# Reading a minibinder interface on a DUF4362 protein

The target, a DUF4362 domain-containing protein from Fictibacillus: MKLFGFVLLAGAIFFSGCENLGAIRVEDKNGEFKNPMGFNSFFKDVQDQTESKLTFIKYGIEGQRSVEKITYDGDSLKVHQTVDKKFVEEYKCDGIEKQNKQDEFIFVLTDCKDSLKNIELVTVPIEKMKY

The starting binder, a helical minibinder of 88 residues: MSVREEIREIIEEIDRLIEKFGDRPEFIELFERVAKIESIKASKRLRETHRRLVAIYLYVPDPEEREKLVKEVLKELKEVIEELLEEE

Backbone model:
Amino acid sequence: MKLFGFVLLAGAIFFSGCENLGAIRVEDKNGEFKNPMGFNSFFKDVQDQTESKLTFIKYGIEGQRSVEKITYDGDSLKVHQTVDKKFVEEYKCDGIEKQNKQDEFIFVLTDCKDSLKNIELVTVPIEKMKY
Amino acid sequence: MSVREEIREIIEEIDRLIEKFGDRPEFIELFERVAKIESIKASKRLRETHRRLVAIYLYVPDPEEREKLVKEVLKELKEVIEELLEEE
Repeated sequence: MKLFGFVLLAGAIFFSGCENLGAIRVEDKNGEFKNPMGFNSFFKDVQDQTESKLTFIKYGIEGQRSVEKITYDGDSLKVHQTVDKKFVEEYKCDGIEKQNKQDEFIFVLTDCKDSLKNIELVTVPIEKMKY
Repeated sequence: MSVREEIREIIEEIDRLIEKFGDRPEFIELFERVAKIESIKASKRLRETHRRLVAIYLYVPDPEEREKLVKEVLKELKEVIEELLEEE
């Protein structure tokens, strides 16, 4: 009788890759996403208490450019937003949640300070979120 | 320039925008100036009003509807900022 083996390499492999990539970049241009899996990668980094940076670029209807830079330092999230290169706001949140709906994933920043509570970061159709 | 004088200039700019809805550069500069007030005075109403203005700028495509909504929010923004000025 032979035992089947299984190999658990997840921890070591992940450590060797993530630190060298800098900020995860994701874009949303009126529902056309670039690198939507980046949201899931950032979420997993936060759940694993791994420092991570996300740059989320959104384009407005007339081509306005919103940039949200989100830095997780291992304890909390700091969000810095500009619109067309002008500073709009900065705030902190305690975490991020991923809500699985029937046909979409919703990423939510949780327990945001200064009475912001929970802020929806993005909603992504499931067909665009391939693992 | 003092903080109070800077806030009064922001109020005057808001009044100009309410009367003559300007182009995008005037809005963009207002965002940054309001954010400066937010950094000095924590106010839930100021932050919520500012976030609403940014959303209208980004996502309301009809120019006539956008102008109407902007003017409504600018009036509220002015009221909030005036209240913050009076608290000093």

The site lies mainly on target strands within K58–S66 and Q81–Y91, with adjoining loops and the D114–I119 stretch. All structures and binding changes here are computed, not measured. Each design is compared with the current lead, initially the starting binder. Residues belong to the binder unless marked as the target's.

## Design 1

With R24Q and R51I, is binding tightened or loosened?

Result: Loosened, the prediction suggests. R24 in helix 2 and R51 in helix 3 form salt bridges with target D84 and E89, respectively. Neither neutral replacement can do so, but with no reliable pose, their effects cannot be separated.

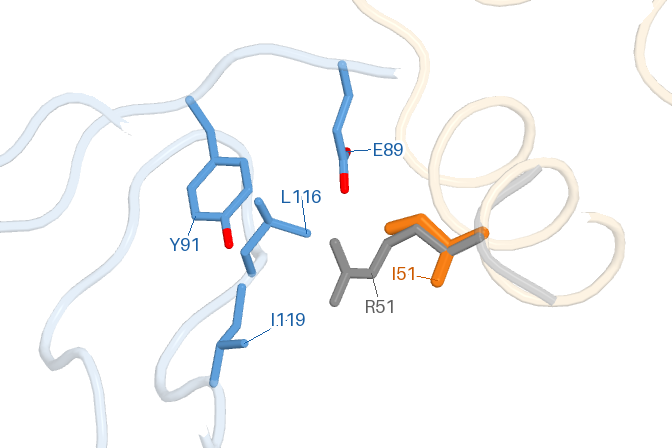
R51I overlaid on the earlier pose by target E89, Y91, L116 and I119, with the old side chain gray, the new orange and target residues blue. These views use one predicted model apiece and draw its polar contacts as dashes; a bond that most other predictions lack is treated as absent in the text.

## Design 2

True or false: F31Y with E38D changes binding very little.

Result: False; predicted binding deteriorates. In helix 2, F31 rests against target V88, and E38 lies near the like-charged target E89. Tyrosine adds a hydroxyl to a greasy contact, while aspartate keeps the negative charge. The pose is uncertain, and either could be responsible.

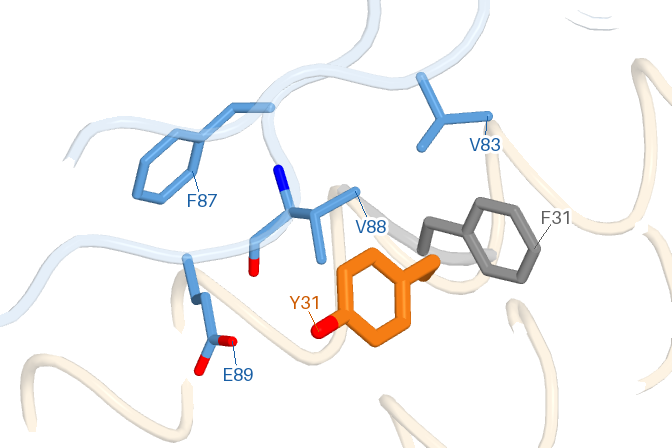
F31Y overlaid on the earlier pose by target V83, F87, V88 and E89.

## Design 3

With R24Y and E32F, does the binder become less sticky?

Result: No, about equally sticky in the model. Y24 trades the salt bridge to target D84 for a hydrogen bond and packs against target Q64. F32 keeps the contact with target K86 and adds target F87. These gains may offset the lost charge pair, but the lead stays.

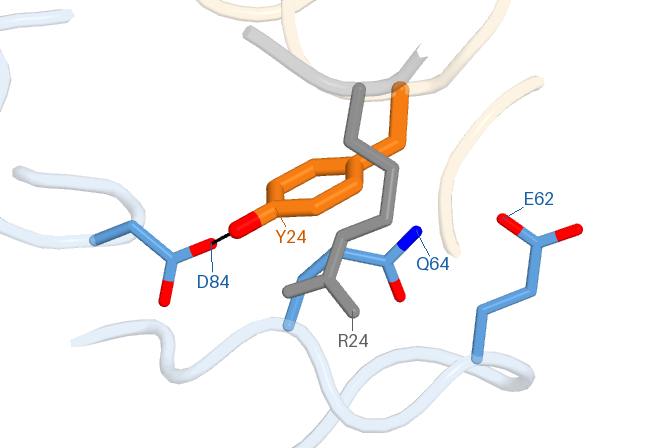
R24Y beside target E62, Q64 and D84.

## Design 4

For Y59L, which way does binding move, if at all?

Result: Downward, as computed. Y59 in helix 3 only grazes target K58, G60 and I61, and the leucine variant has no dependable pose. The ring seems to matter more than these light contacts explain.

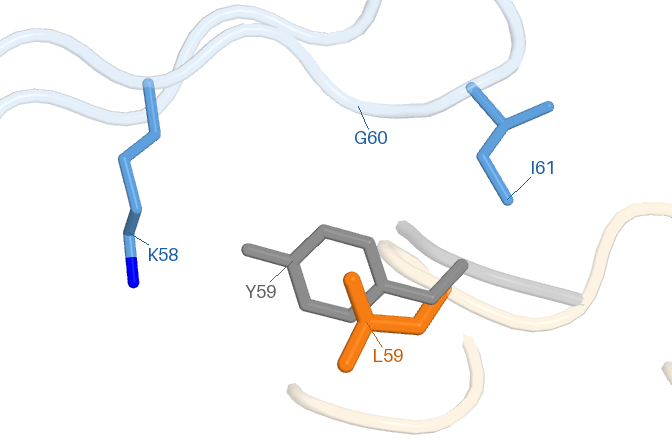
Y59L beside target K58, G60 and I61.

## Design 5

What do Y59E and R66L do to affinity?

Result: They are predicted to lower it. The Y59 ring gives way to an acid, and helix 4 loses the arginine that pairs with target E62. No clear pose emerges to show which matters.

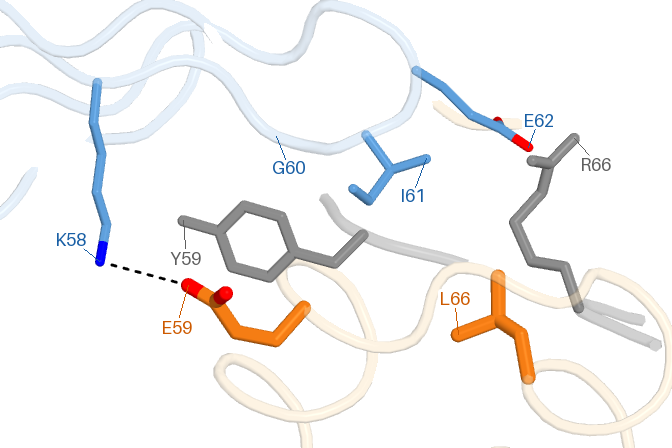
Y59E and R66L with target K58, G60, I61 and E62.

## Design 6

How would you characterise the binding outcome of I28G?

Result: Impaired binding is expected, with an uncertain pose. I28 in helix 2 lies against target D84 and K86. Glycine removes that packing surface and may also loosen the helix.

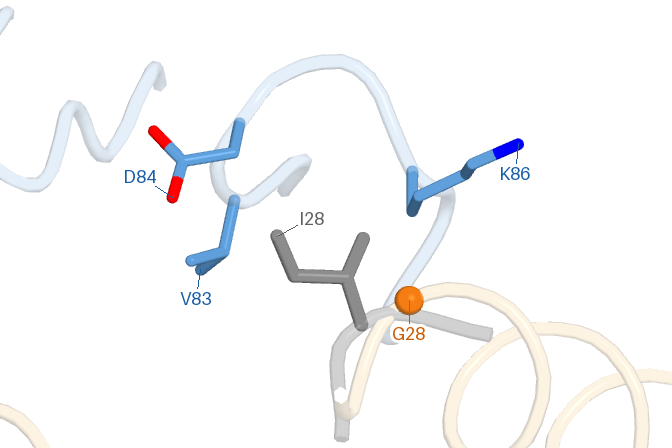
I28G overlaid on the earlier pose by target V83, D84 and K86.

## Design 7

Do E32Q and L58V tighten or loosen binding?

Result: They loosen it in the model, leaving the pose unresolved. E32 touches target K86, and glutamine removes its complementary charge. L58 in helix 3 contacts target Q64 and V83 and makes a backbone hydrogen bond with target I61. Shorter valine may fit poorly, though neither replacement is isolated.

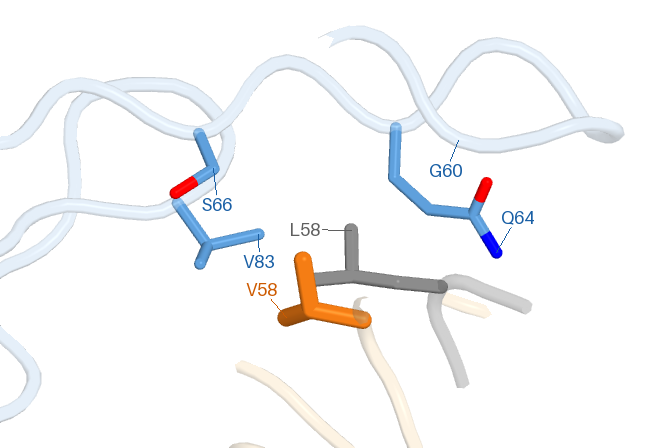
L58V beside target G60, Q64, S66 and V83.

## Design 8

True or false: K44L with P61D leaves binding much the same.

Result: False; computed binding worsens. K44 in helix 3 touches target S115, and the loop residue P61 rests on target I61. Aspartate plausibly suits that hydrophobic neighbour badly, but without a trustworthy pose K44L remains a suspect too.

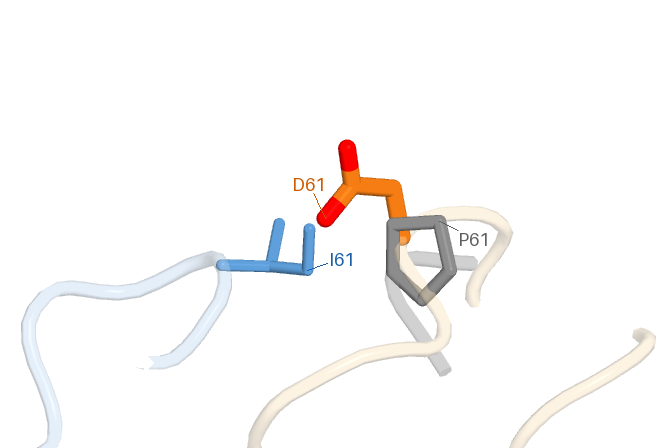
P61D overlaid on the earlier pose by target I61.

## Design 9

Does R66F make the binder less sticky?

Result: No, it is predicted to become stickier, and this design becomes the current lead. The salt bridge to target E62 disappears, and F66 makes no lasting target contact. Meanwhile, L58 gains target G60 and S66, E32 gains target F87, and I28 loses target D84. The benefit may be indirect, through how the helices sit.

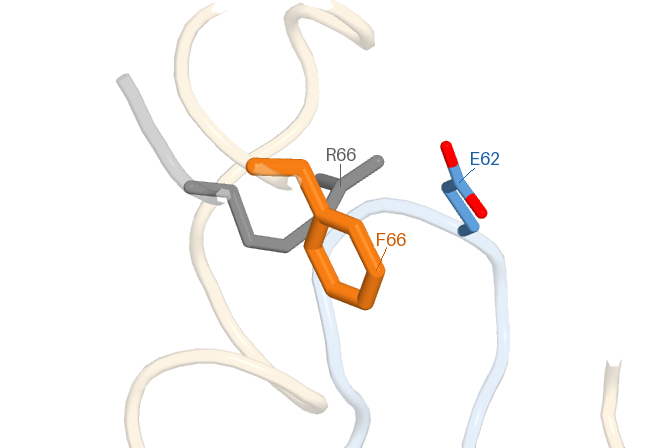
R66F with target E62.

## Design 10

In which direction, if any, does Y59E alone shift binding?

Result: Sharply downward in the model, with no reliable pose. Y59 merely brushes target residues K58 to I61, yet neither leucine nor glutamate can stand in for it. This replacement could therefore account for design 5's decline without R66L.

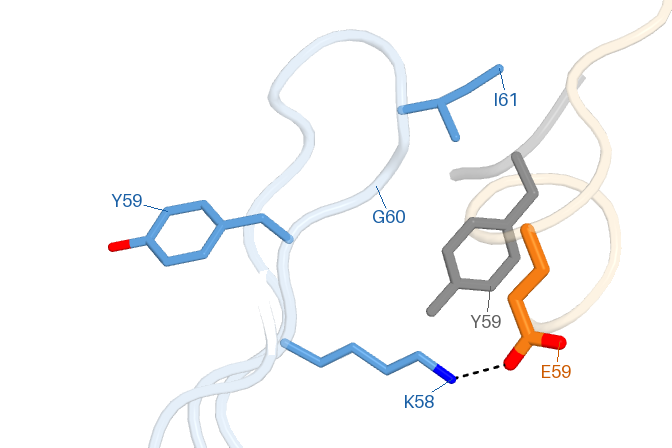
Y59E beside target K58, Y59, G60 and I61.

## Design 11

What do A35S and Y57L do to affinity?

Result: They lower predicted affinity and leave the pose in doubt. Serine adds polarity where A35 in helix 2 meets target F87. Y57 in helix 3 packs against target Q64, V83 and D84, also hydrogen-bonding to that aspartate, which leucine's side chain cannot do. Either change may contribute.

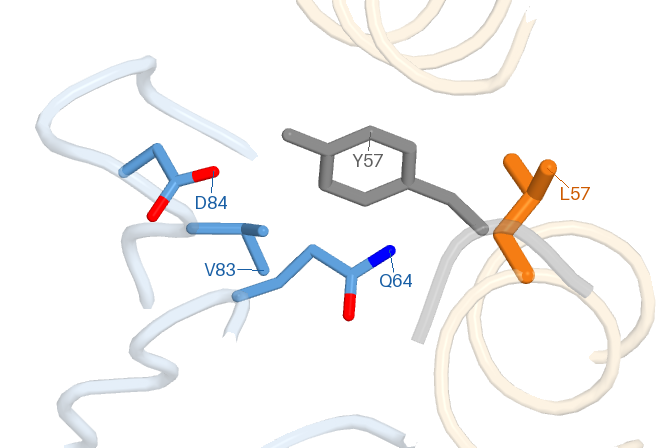
Y57L beside target Q64, V83 and D84.

## Design 12

How does binding fare with R51H and F66L?

Result: Modelled binding improves greatly, making this the current lead. H51 exchanges the salt bridge to target E89 for a hydrogen bond and adds packing against target Y91, L116 and I119. A compact, polar ring seems suited to this mixed patch. L66 just grazes target I61, and E32 takes over from E29 in pairing with target K86. Neither replacement earns sole credit.

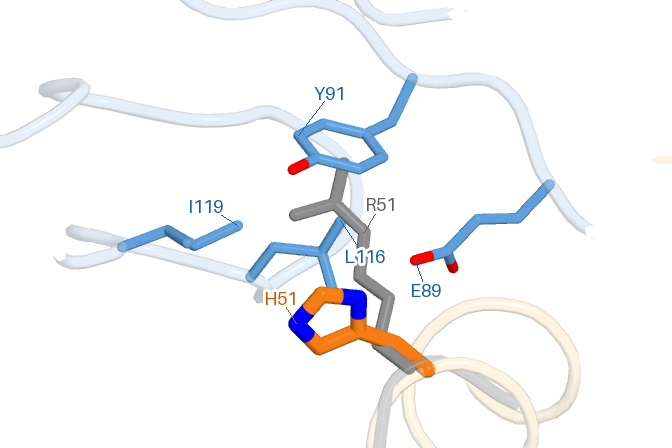
R51H, with old and new binders superposed, by target E89, Y91, L116 and I119.

## Design 13

With L58Q and V60M, is binding tightened or loosened?

Result: Greatly loosened, by prediction, with no convincing pose. Glutamine brings a polar group to L58's contact with target Q64 and V83, while methionine lengthens a loop residue that scarcely reaches target I61. Design 7 also casts suspicion on changing L58, but both designs carry a second replacement.

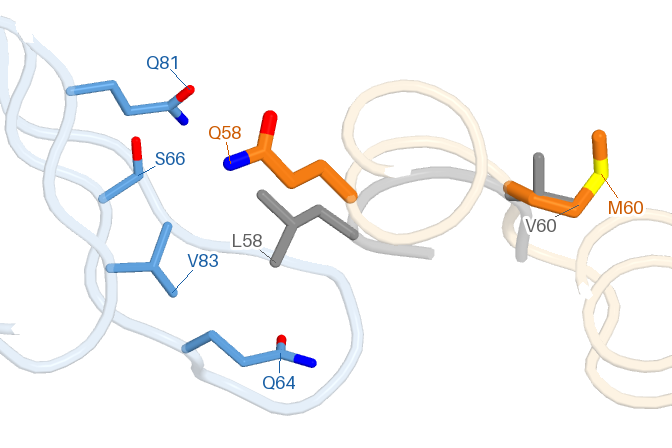
L58Q and V60M overlaid on the earlier pose by target Q64, S66, Q81 and V83.

## Design 14

True or false: R47T changes binding very little.

Result: True, as modelled, so R47 stays. This helix 3 position loses its salt bridge to target D114 but still packs against target D114 and L116. Its charge appears dispensable.

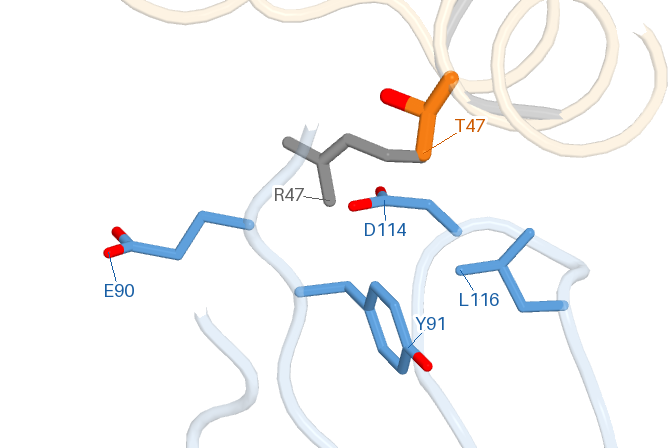
R47T beside target E90, Y91, D114 and L116.

## Design 15

Do A35G and V54I make the binder less sticky?

Result: No, stickier in the prediction, and this becomes the current lead. V54 in helix 3 only skims target Q81 and V88, whereas the larger I54 packs against target V88 and E89. G35 reduces contact with target F87 and V88, while E32 reaches target F87. The pair may redistribute bulk favorably, but their contributions are not separated.

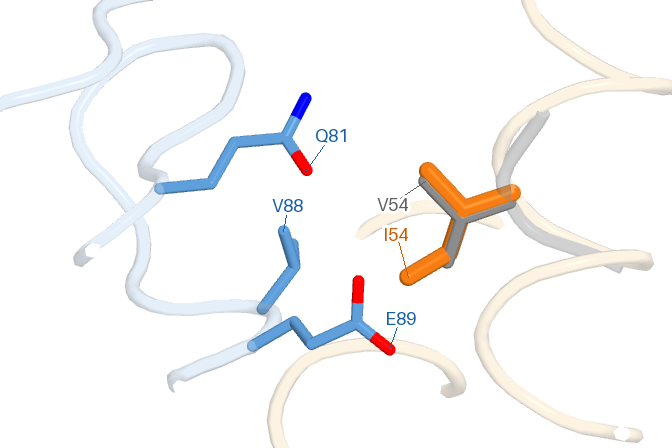
V54I beside target Q81, V88 and E89.

## Design 16

For R47K, which way does binding move, if at all?

Result: The model shows no real shift, and the lead stays. Lysine keeps the salt bridge to target D114, the hydrogen bond to target E90's backbone and the packing against target L116. It loses target Y91, apparently at little cost.

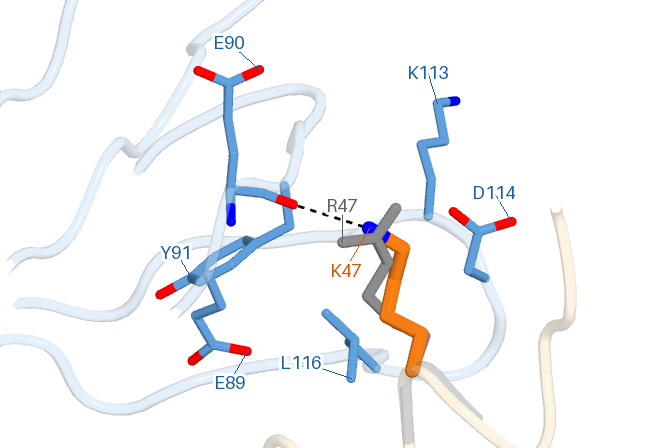
R47K beside target E89, E90, Y91, K113, D114 and L116.

## The best design

Design 15 carries A35G, R51H, V54I and R66L relative to the start. It is predicted to bind far better, with a confidently modelled interface.

Its sequence: MSVREEIREIIEEIDRLIEKFGDRPEFIELFERVGKIESIKASKRLRETHHRLIAIYLYVPDPEELEKLVKEVLKELKEVIEELLEEE

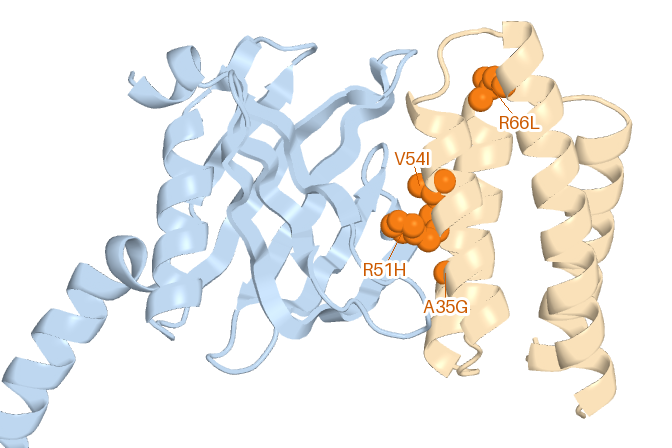
The whole complex, with the target pale blue, the binder pale orange and side chains differing from the start as orange spheres.

## What this target wants

The predictions favor hydrophobic packing along target V83–E89, supplied by I28, F31 and I54, with a small residue at 35. H51 offers both a hydrogen bond to target E89 and a ring against target Y91 and L116. Near target K58–Q64, they favor keeping L58, Y59 and P61, and probably Y57. Evidence is most direct for I28 and Y59, whose replacements are tested alone.

Salt bridges appear more negotiable. Position 24 retains contact with target D84 as arginine or tyrosine, position 47 tolerates lysine or threonine, and position 66 does well with a hydrophobic residue despite losing target E62.

The predictions argue against glycine at 28, against leucine or glutamate at 59 and, more tentatively, against polar replacements at 58 and 61.